Substitutions in a nanobody modelled against an Actinomadura acyl carrier protein

The target, an acyl carrier protein from Actinomadura: MQRSMDASQRAQVREIVAEILELDPEEILPASHFREDHGADSMSLIDILGSLEKEFDVSIDETELARMVSLDGVLAVLADAEAA

The starting nanobody: QVQLVESGGGLVQAGGSLRLACIASGRTFDIRAMAWFRQAPGKEREFVAAIRWLLGRTYYGESVKGRFTISRDNAKNTVYLQMNRLKPEDTAVYFCAARLSYRKPPSDLNGYDFWGQGTQVTVSS

Backbone model:
Amino acid sequence: MQRSMDASQRAQVREIVAEILELDPEEILPASHFREDHGADSMSLIDILGSLEKEFDVSIDETELARMVSLDGVLAVLADAEAA
Amino acid sequence: QVQLVESGGGLVQAGGSLRLACIASGRTFDIRAMAWFRQAPGKEREFVAAIRWLLGRTYYGESVKGRFTISRDNAKNTVYLQMNRLKPEDTAVYFCAARLSYRKPPSDLNGYDFWGQGTQVTVSS
């Protein structure tokens, strides 16, 4: 079952990613690649996953990290995630 | 547009404890981190501790790690510094700082946009 993400939730996700990657939110475009465009490492991506699980009260399998390569990917994963 | 007011400084014996508070006011919704720095007479301003506002991640200078704890109260726009096992070398003016950007390391004083007036902490032997 897929949840709908409103503009406020999308902004919240962007802010969380920005804090972890040490970027200002304006630097993170929806399709920009966390690793290739922003220098993210695997620890940062794991931190993003865990922080989103906590903030949105969802469960995200670590296999979803392959999809969590951009804001668009993260939002898609969150839309598919099951309640924790 | 952000004002920072420190409190809680004073004179304490070595081995004692103090709790500093910093209240932020004004346009506080853009604050991304708050920190404590300190400056002893004749020395450079030194990083003490920082806290990222959204996720609460904390950072400490090596000389205070394990003895000091930074925390926050989001509802009051307040950050605290609990200082335990104080030593004479902790004597300094303690400054609260706030920043609007995530970009620079939390220990880089040049990353902070607003500063308080400072509060004196004196640790006697």

The target site comprised helical residues Glu15, Ile16, Ala18, Glu19, Ile20, Pro25, Glu27, Asp47, Ser51 and Glu55, plus loop residues Glu22, Leu23 and Asp24. Numbering is sequential along each chain, with no antibody scheme applied. All structures and binding effects here were computed, and none is an experimental result. Each step altered the baseline, meaning the best design so far, initially the starting nanobody.

The first step put arginine in place of Ser101, alanine in place of Tyr102 and histidine in place of Arg103, all in CDR3, and gave a predicted loss. Ser101 had hydrogen-bonded to target Asp24, Tyr102 had spread across the surface from Glu15 to Pro25, and Arg103 had formed a salt bridge with Glu27. No reliable pose emerged, perhaps because alanine left so much of that surface uncovered.

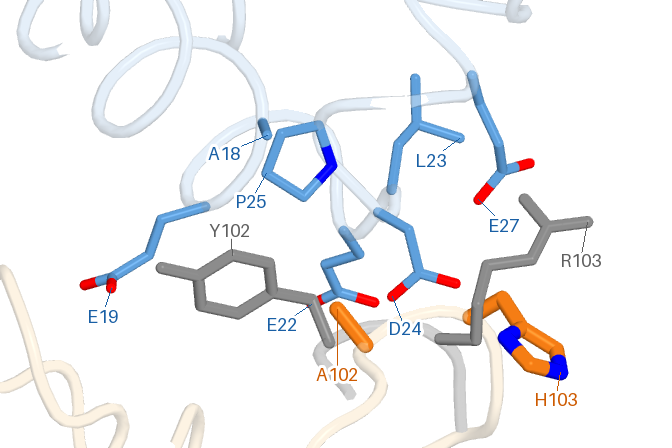
Alanine replacing Tyr102 and histidine replacing Arg103 near target Glu19, Asp24 and Glu27, with old side chains gray, new ones orange and target residues blue. In every panel, a dashed line is a polar contact in that particular model; the discussion ignores those that don't recur across predictions.

Histidine in place of Arg52, tyrosine in place of Leu55 and lysine in place of Tyr102 underperformed badly in silico. In CDR2, Arg52 had paired with target Glu22, while Leu55 had nestled against Ile16 and Ile20. The variant could not be placed with confidence. Histidine is short and mostly neutral, so it may have lost the ion pair, and tyrosine may have crowded the isoleucines.

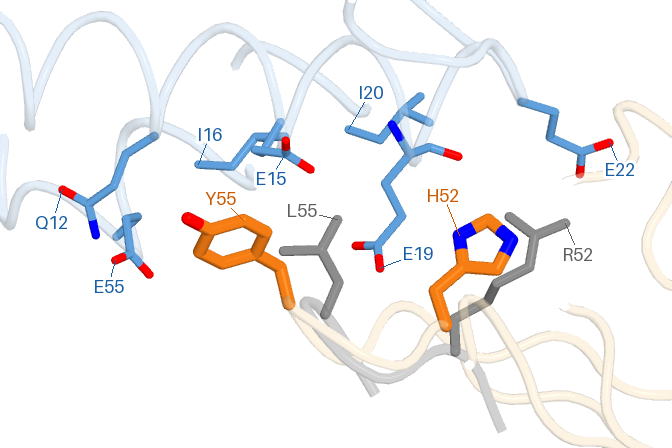
Tyrosine replacing Leu55 and histidine replacing Arg52 near target Ile16, Ile20 and Glu22.

Lysine in place of Arg52, isoleucine in place of Leu54 and arginine in place of Tyr102 produced a large predicted gain and became the baseline. Lys52 kept the salt bridge to target Glu22, and Ile54 added Glu19 to its packing against Glu15 and Ile16. Arg102 turned tyrosine's hydrogen bond with Glu15 into a salt bridge, while its long stem lay along Ala18, Glu19 and Glu22. The binder's Trp53 gained a backbone hydrogen bond to Glu19 and Arg57 a hydrogen bond to Ser51, though Ser101 lost its bond and Arg103 its packing. Extra positive charge plausibly suited this acidic surface, but no substitution was tested alone.

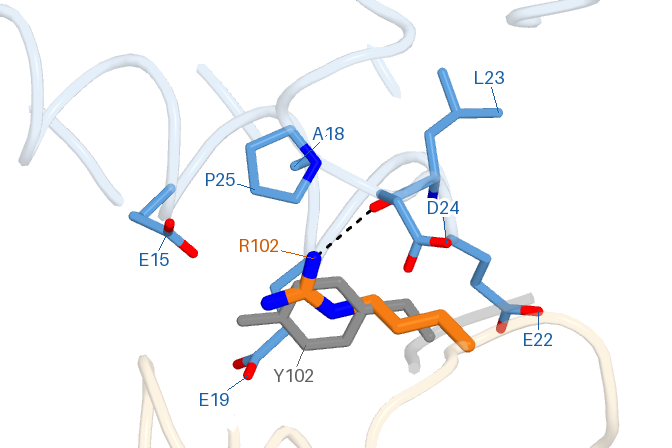
Arginine replacing Tyr102 beside target Glu15, Ala18, Glu19 and Glu22.

Next came threonine in place of Ile31, leucine in place of Arg99 and tyrosine in place of Lys104, which proved inferior by the score. None of these positions touched the target consistently before or after, so the contacts offered no explanation. Removing positive charge near an acidic partner was one possible cause.

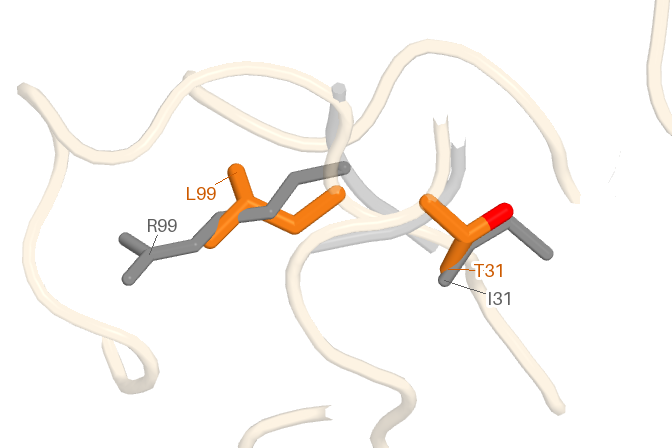
Leucine replacing Arg99 and threonine replacing Ile31, with no target residue near enough to draw.

With asparagine in place of Arg32 and threonine in place of Arg102, the predicted loss was large. Arg32, in CDR1, had rested on target Pro25, and Arg102 had linked Glu15 to the backbone of Leu23. The pose became uncertain, and a short, neutral threonine seemed unlikely to span that distance.

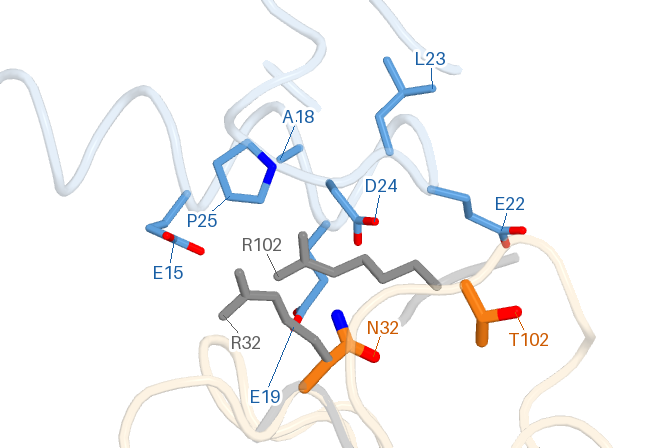
Threonine replacing Arg102 and asparagine replacing Arg32, laid onto the earlier pose near target Glu15, Leu23 and Pro25.

Glutamate in place of Ile54, lysine in place of Arg57 and threonine in place of Ser101 were far inferior by the score, with no dependable pose. Ile54 had packed between target Glu15, Ile16 and Glu19, where another carboxylate would probably be repelled. Arg57 had engaged both Asp47 and Ser51, which is harder for lysine's single amino group. Ser101 had only grazed Asp24.

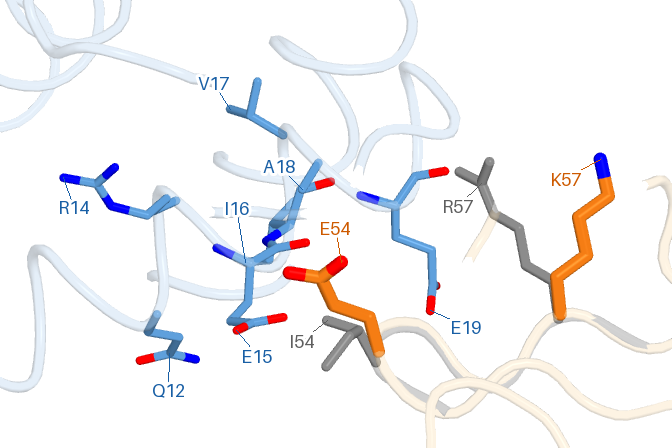
Glutamate replacing Ile54 and lysine replacing Arg57, laid onto the earlier pose near target Glu15, Ile16 and Glu19.

A variant with lysine in place of Arg32 and aspartate in place of Ser107 outperformed the baseline in silico, and both substitutions were kept. Arginine's packing on target Pro25 gave way to faint lysine contacts with Glu15, Glu19, Asp24 and Pro25. Position 107 stayed clear of the target, so the contacts did not account for the improvement.

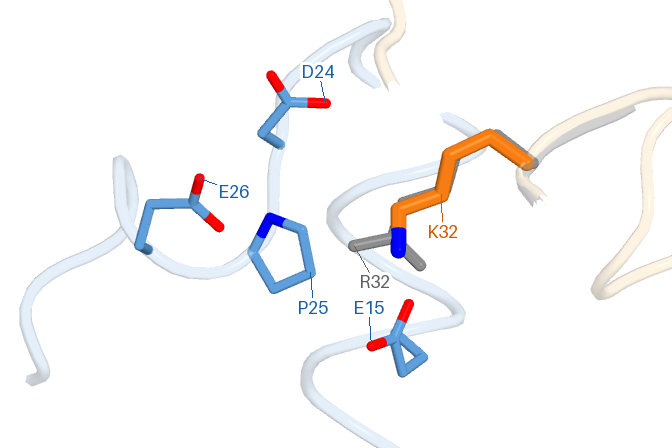
Lysine replacing Arg32 near target Glu15, Asp24 and Pro25.

Proline in place of Lys32, aspartate in place of Leu55 and isoleucine in place of Gly56 brought a large predicted loss and an unresolved pose. Lys32 and Gly56 had only brushed the target, but Leu55 had covered its Ile16 and Ile20 and made a backbone hydrogen bond to Glu19. Aspartate probably suited that greasy patch and its acidic rim poorly. Adding proline or removing glycine could also have distorted the loops.

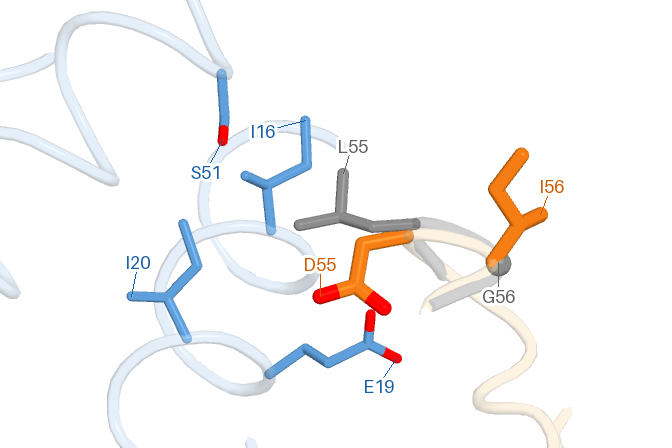
Aspartate replacing Leu55 and isoleucine replacing Gly56, laid onto the earlier pose near target Ile16, Glu19 and Ile20.

Leucine in place of Arg99, threonine in place of Ser101 and proline in place of Leu109 were superior by the score, and this CDR3 became part of the baseline. Thr101 hydrogen-bonded to target Asp24, which serine had merely skimmed. Leu99 gave up arginine's marginal contact with Glu22, and position 109 remained off the interface. The binder's Arg103 gained a salt bridge to Glu27, while Arg102 lost one to Glu19. Threonine and proline may have steadied the loop. Leu99 and Thr101 had each appeared in a losing variant, a reminder that a group's result need not apply to every member.

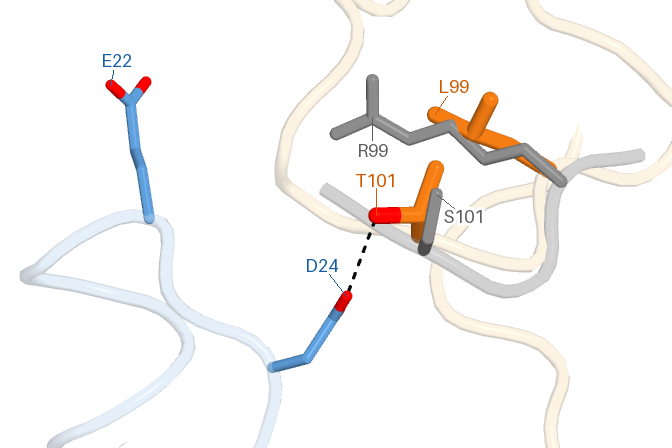
Threonine replacing Ser101 and leucine replacing Arg99 near target Glu22 and Asp24.

The step with phenylalanine in place of Leu55, histidine in place of Arg102 and lysine in place of Arg103 underperformed by a wide margin in silico. The arginines had formed salt bridges with target Glu15 and Glu27, and Leu55 had fitted among Ile16, Ile20, Ser51 and Glu55. No trustworthy pose remained, possibly because histidine lacked reach and charge, or because phenylalanine was too bulky.

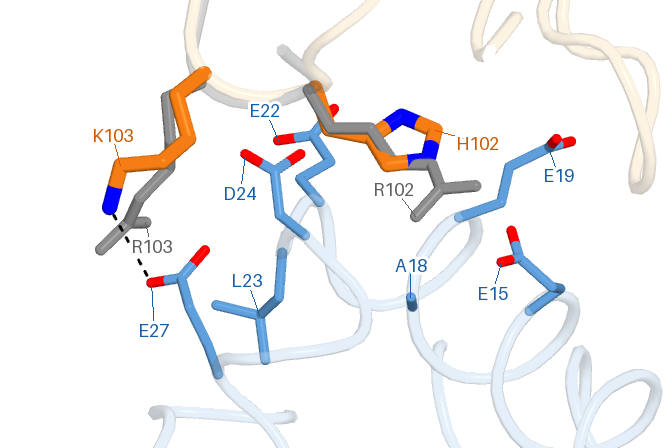
Histidine replacing Arg102 and lysine replacing Arg103 near target Glu15, Asp24 and Glu27.

Leucine in place of Ile54 and tyrosine in place of Arg102, both starting residues, gave a large predicted loss. Leu54 no longer packed on target Glu19, and Trp53 lost its backbone bond to it. Tyr102 covered a broad area, including Pro25, but offered Glu15 a hydrogen bond where arginine had made a salt bridge. A new bridge from the binder's Lys32 to Glu15 and extra Arg103 packing evidently did not compensate.

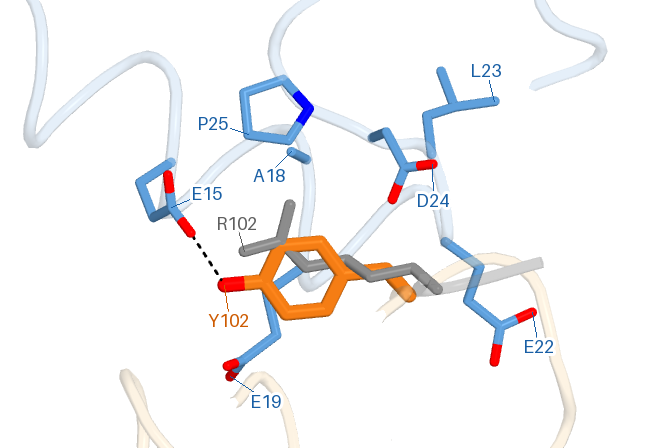
Tyrosine replacing Arg102 beside target Glu15, Glu19 and Pro25.

Arginine in place of Lys52, serine in place of Thr101 and tyrosine in place of Arg102 were inferior by the score. Arg52 still paired with target Glu22, and Ser101 still bonded to Asp24. Tyrosine again ceded the Glu15 salt bridge to Lys32, Trp53 lost its bond, and Ile54 slipped off Ile16 and Glu19. This suggested that the residue at 102 also influenced how CDR2 settled.

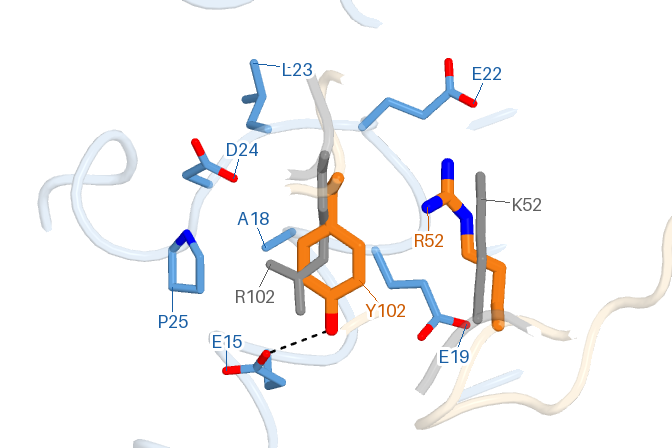
Tyrosine replacing Arg102 and arginine replacing Lys52 near target Glu15, Glu19 and Glu22.

For asparagine in place of Lys52, tyrosine in place of Trp53 and phenylalanine in place of Leu55, the result was a heavy predicted loss without a credible pose. All three original residues had contacted target Glu19. Neutral asparagine could not replace lysine's salt bridge to Glu22, and an aromatic ring may again have fitted poorly against Ile16 and Ile20.

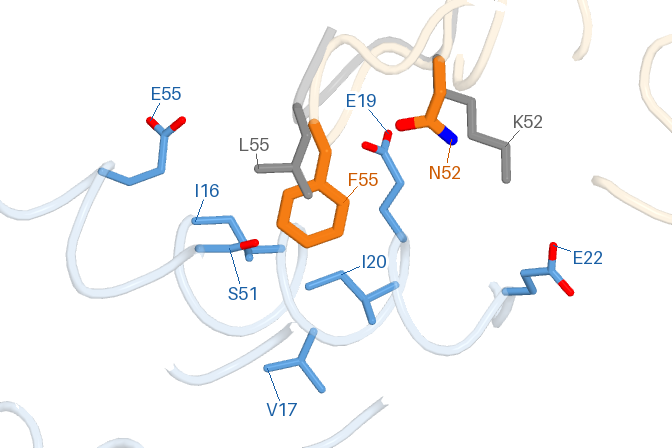
Phenylalanine replacing Leu55 and asparagine replacing Lys52, laid onto the earlier pose near target Ile16, Ile20 and Glu22.

Tyrosine in place of Trp53, alanine in place of Leu55 and asparagine in place of Arg57 also underperformed severely in silico, leaving the pose in doubt. Alanine probably left the target's Ile16 and Ile20 poorly covered, and asparagine had no charge to offer Asp47. Trp53 had bonded through the backbone, so its side chain's role stayed unclear.

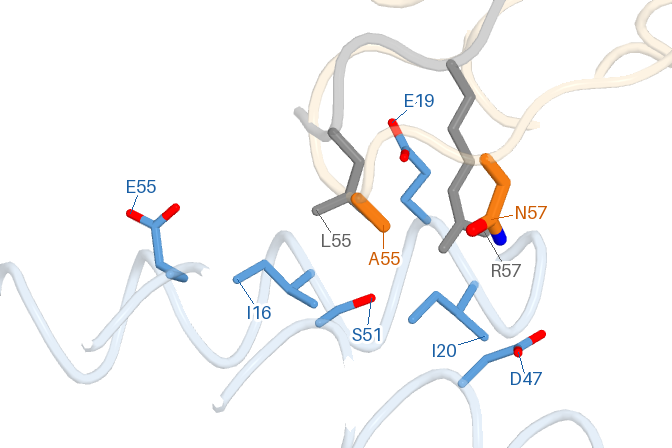
Alanine replacing Leu55 and asparagine replacing Arg57 near target Ile16, Ile20 and Asp47.

Arginine in place of Lys52, valine in place of Ile54 and tyrosine in place of Arg57 came out far inferior by the score, and no convincing complex was modelled. Arg52 had paired with target Glu22 in other designs. Likelier causes were therefore the loss of Arg57's bridge to Asp47 or valine's shorter reach toward Glu15, Ile16 and Glu19.

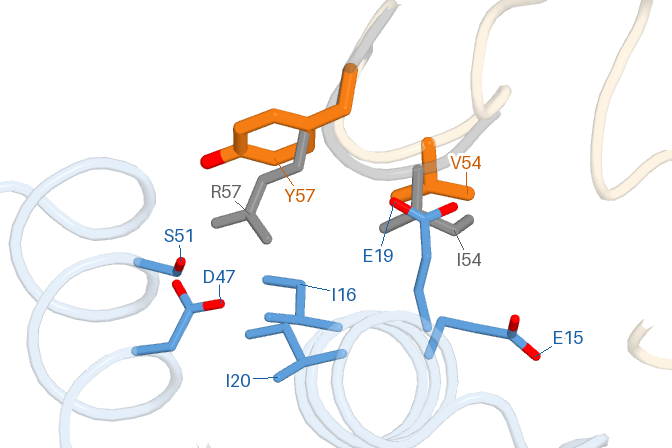
Tyrosine replacing Arg57 and valine replacing Ile54, laid onto the earlier pose near target Ile16, Glu19 and Asp47.

Arginine in place of both Lys32 and Lys52, with tyrosine in place of Arg102, led to a large predicted loss. Arg32 firmed up lysine's weak contacts, bridging to target Glu15 and packing on Pro25. Arg52 held Glu22, and Tyr102 hydrogen-bonded to Glu15 and Glu19. However, Trp53 lost its bond to Glu19 and Arg57 its bond to Ser51. Every return to Tyr102 had cost the Trp53 bond and lowered the ranking, which pointed to Arg102 without isolating its effect.

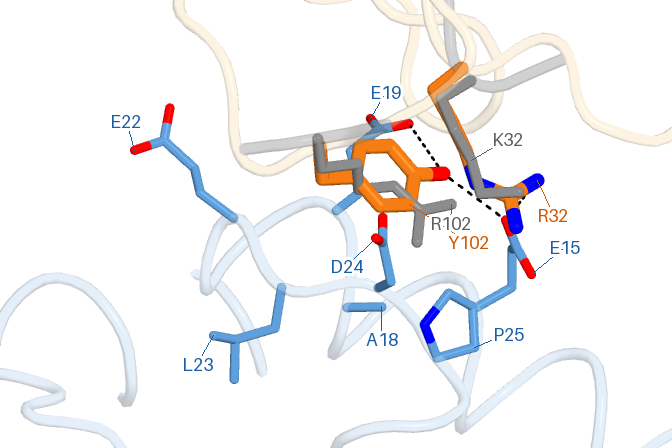
Tyrosine replacing Arg102 and arginine replacing Lys32 near target Glu15, Glu19 and Pro25.

The best design came from the ninth step and carried Lys32, Lys52, Ile54, Leu99, Thr101, Arg102, Asp107 and Pro109. It far outperformed the start in silico, with a confidently predicted interface.

Its sequence: QVQLVESGGGLVQAGGSLRLACIASGRTFDIKAMAWFRQAPGKEREFVAAIKWILGRTYYGESVKGRFTISRDNAKNTVYLQMNRLKPEDTAVYFCAALLTRRKPPDDPNGYDFWGQGTQVTVSS

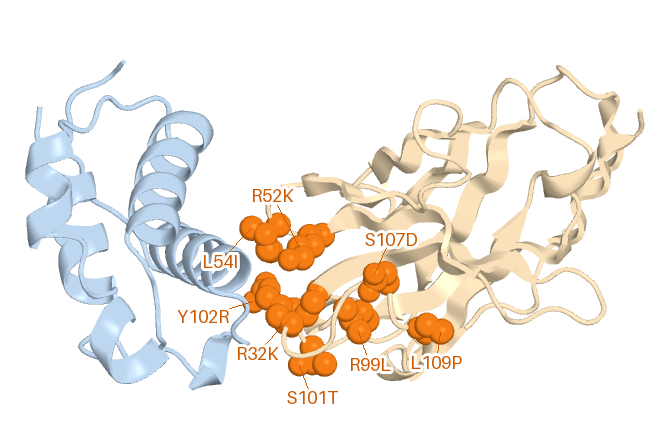
The final complex, with the target pale blue, the binder pale orange and side chains that differ from the start as orange spheres.

Overall, the predictions favored long, positive side chains facing the target's carboxylates: Lys52 at Glu22, Arg57 at Asp47, Arg102 at Glu15 and Arg103 at Glu27. They also favored branched aliphatic residues, Ile54 and Leu55, over the target's Ile16 and Ile20, backbone hydrogen bonds from binder positions 53 to 55 to Glu19, and a small hydroxyl side chain at 101 for Asp24. The choices to avoid, all inferred from grouped substitutions, were acids at 54 or 55, aromatic rings or alanine at 55, and neutral residues at the salt-bridging positions, even a tyrosine that covered plenty of surface.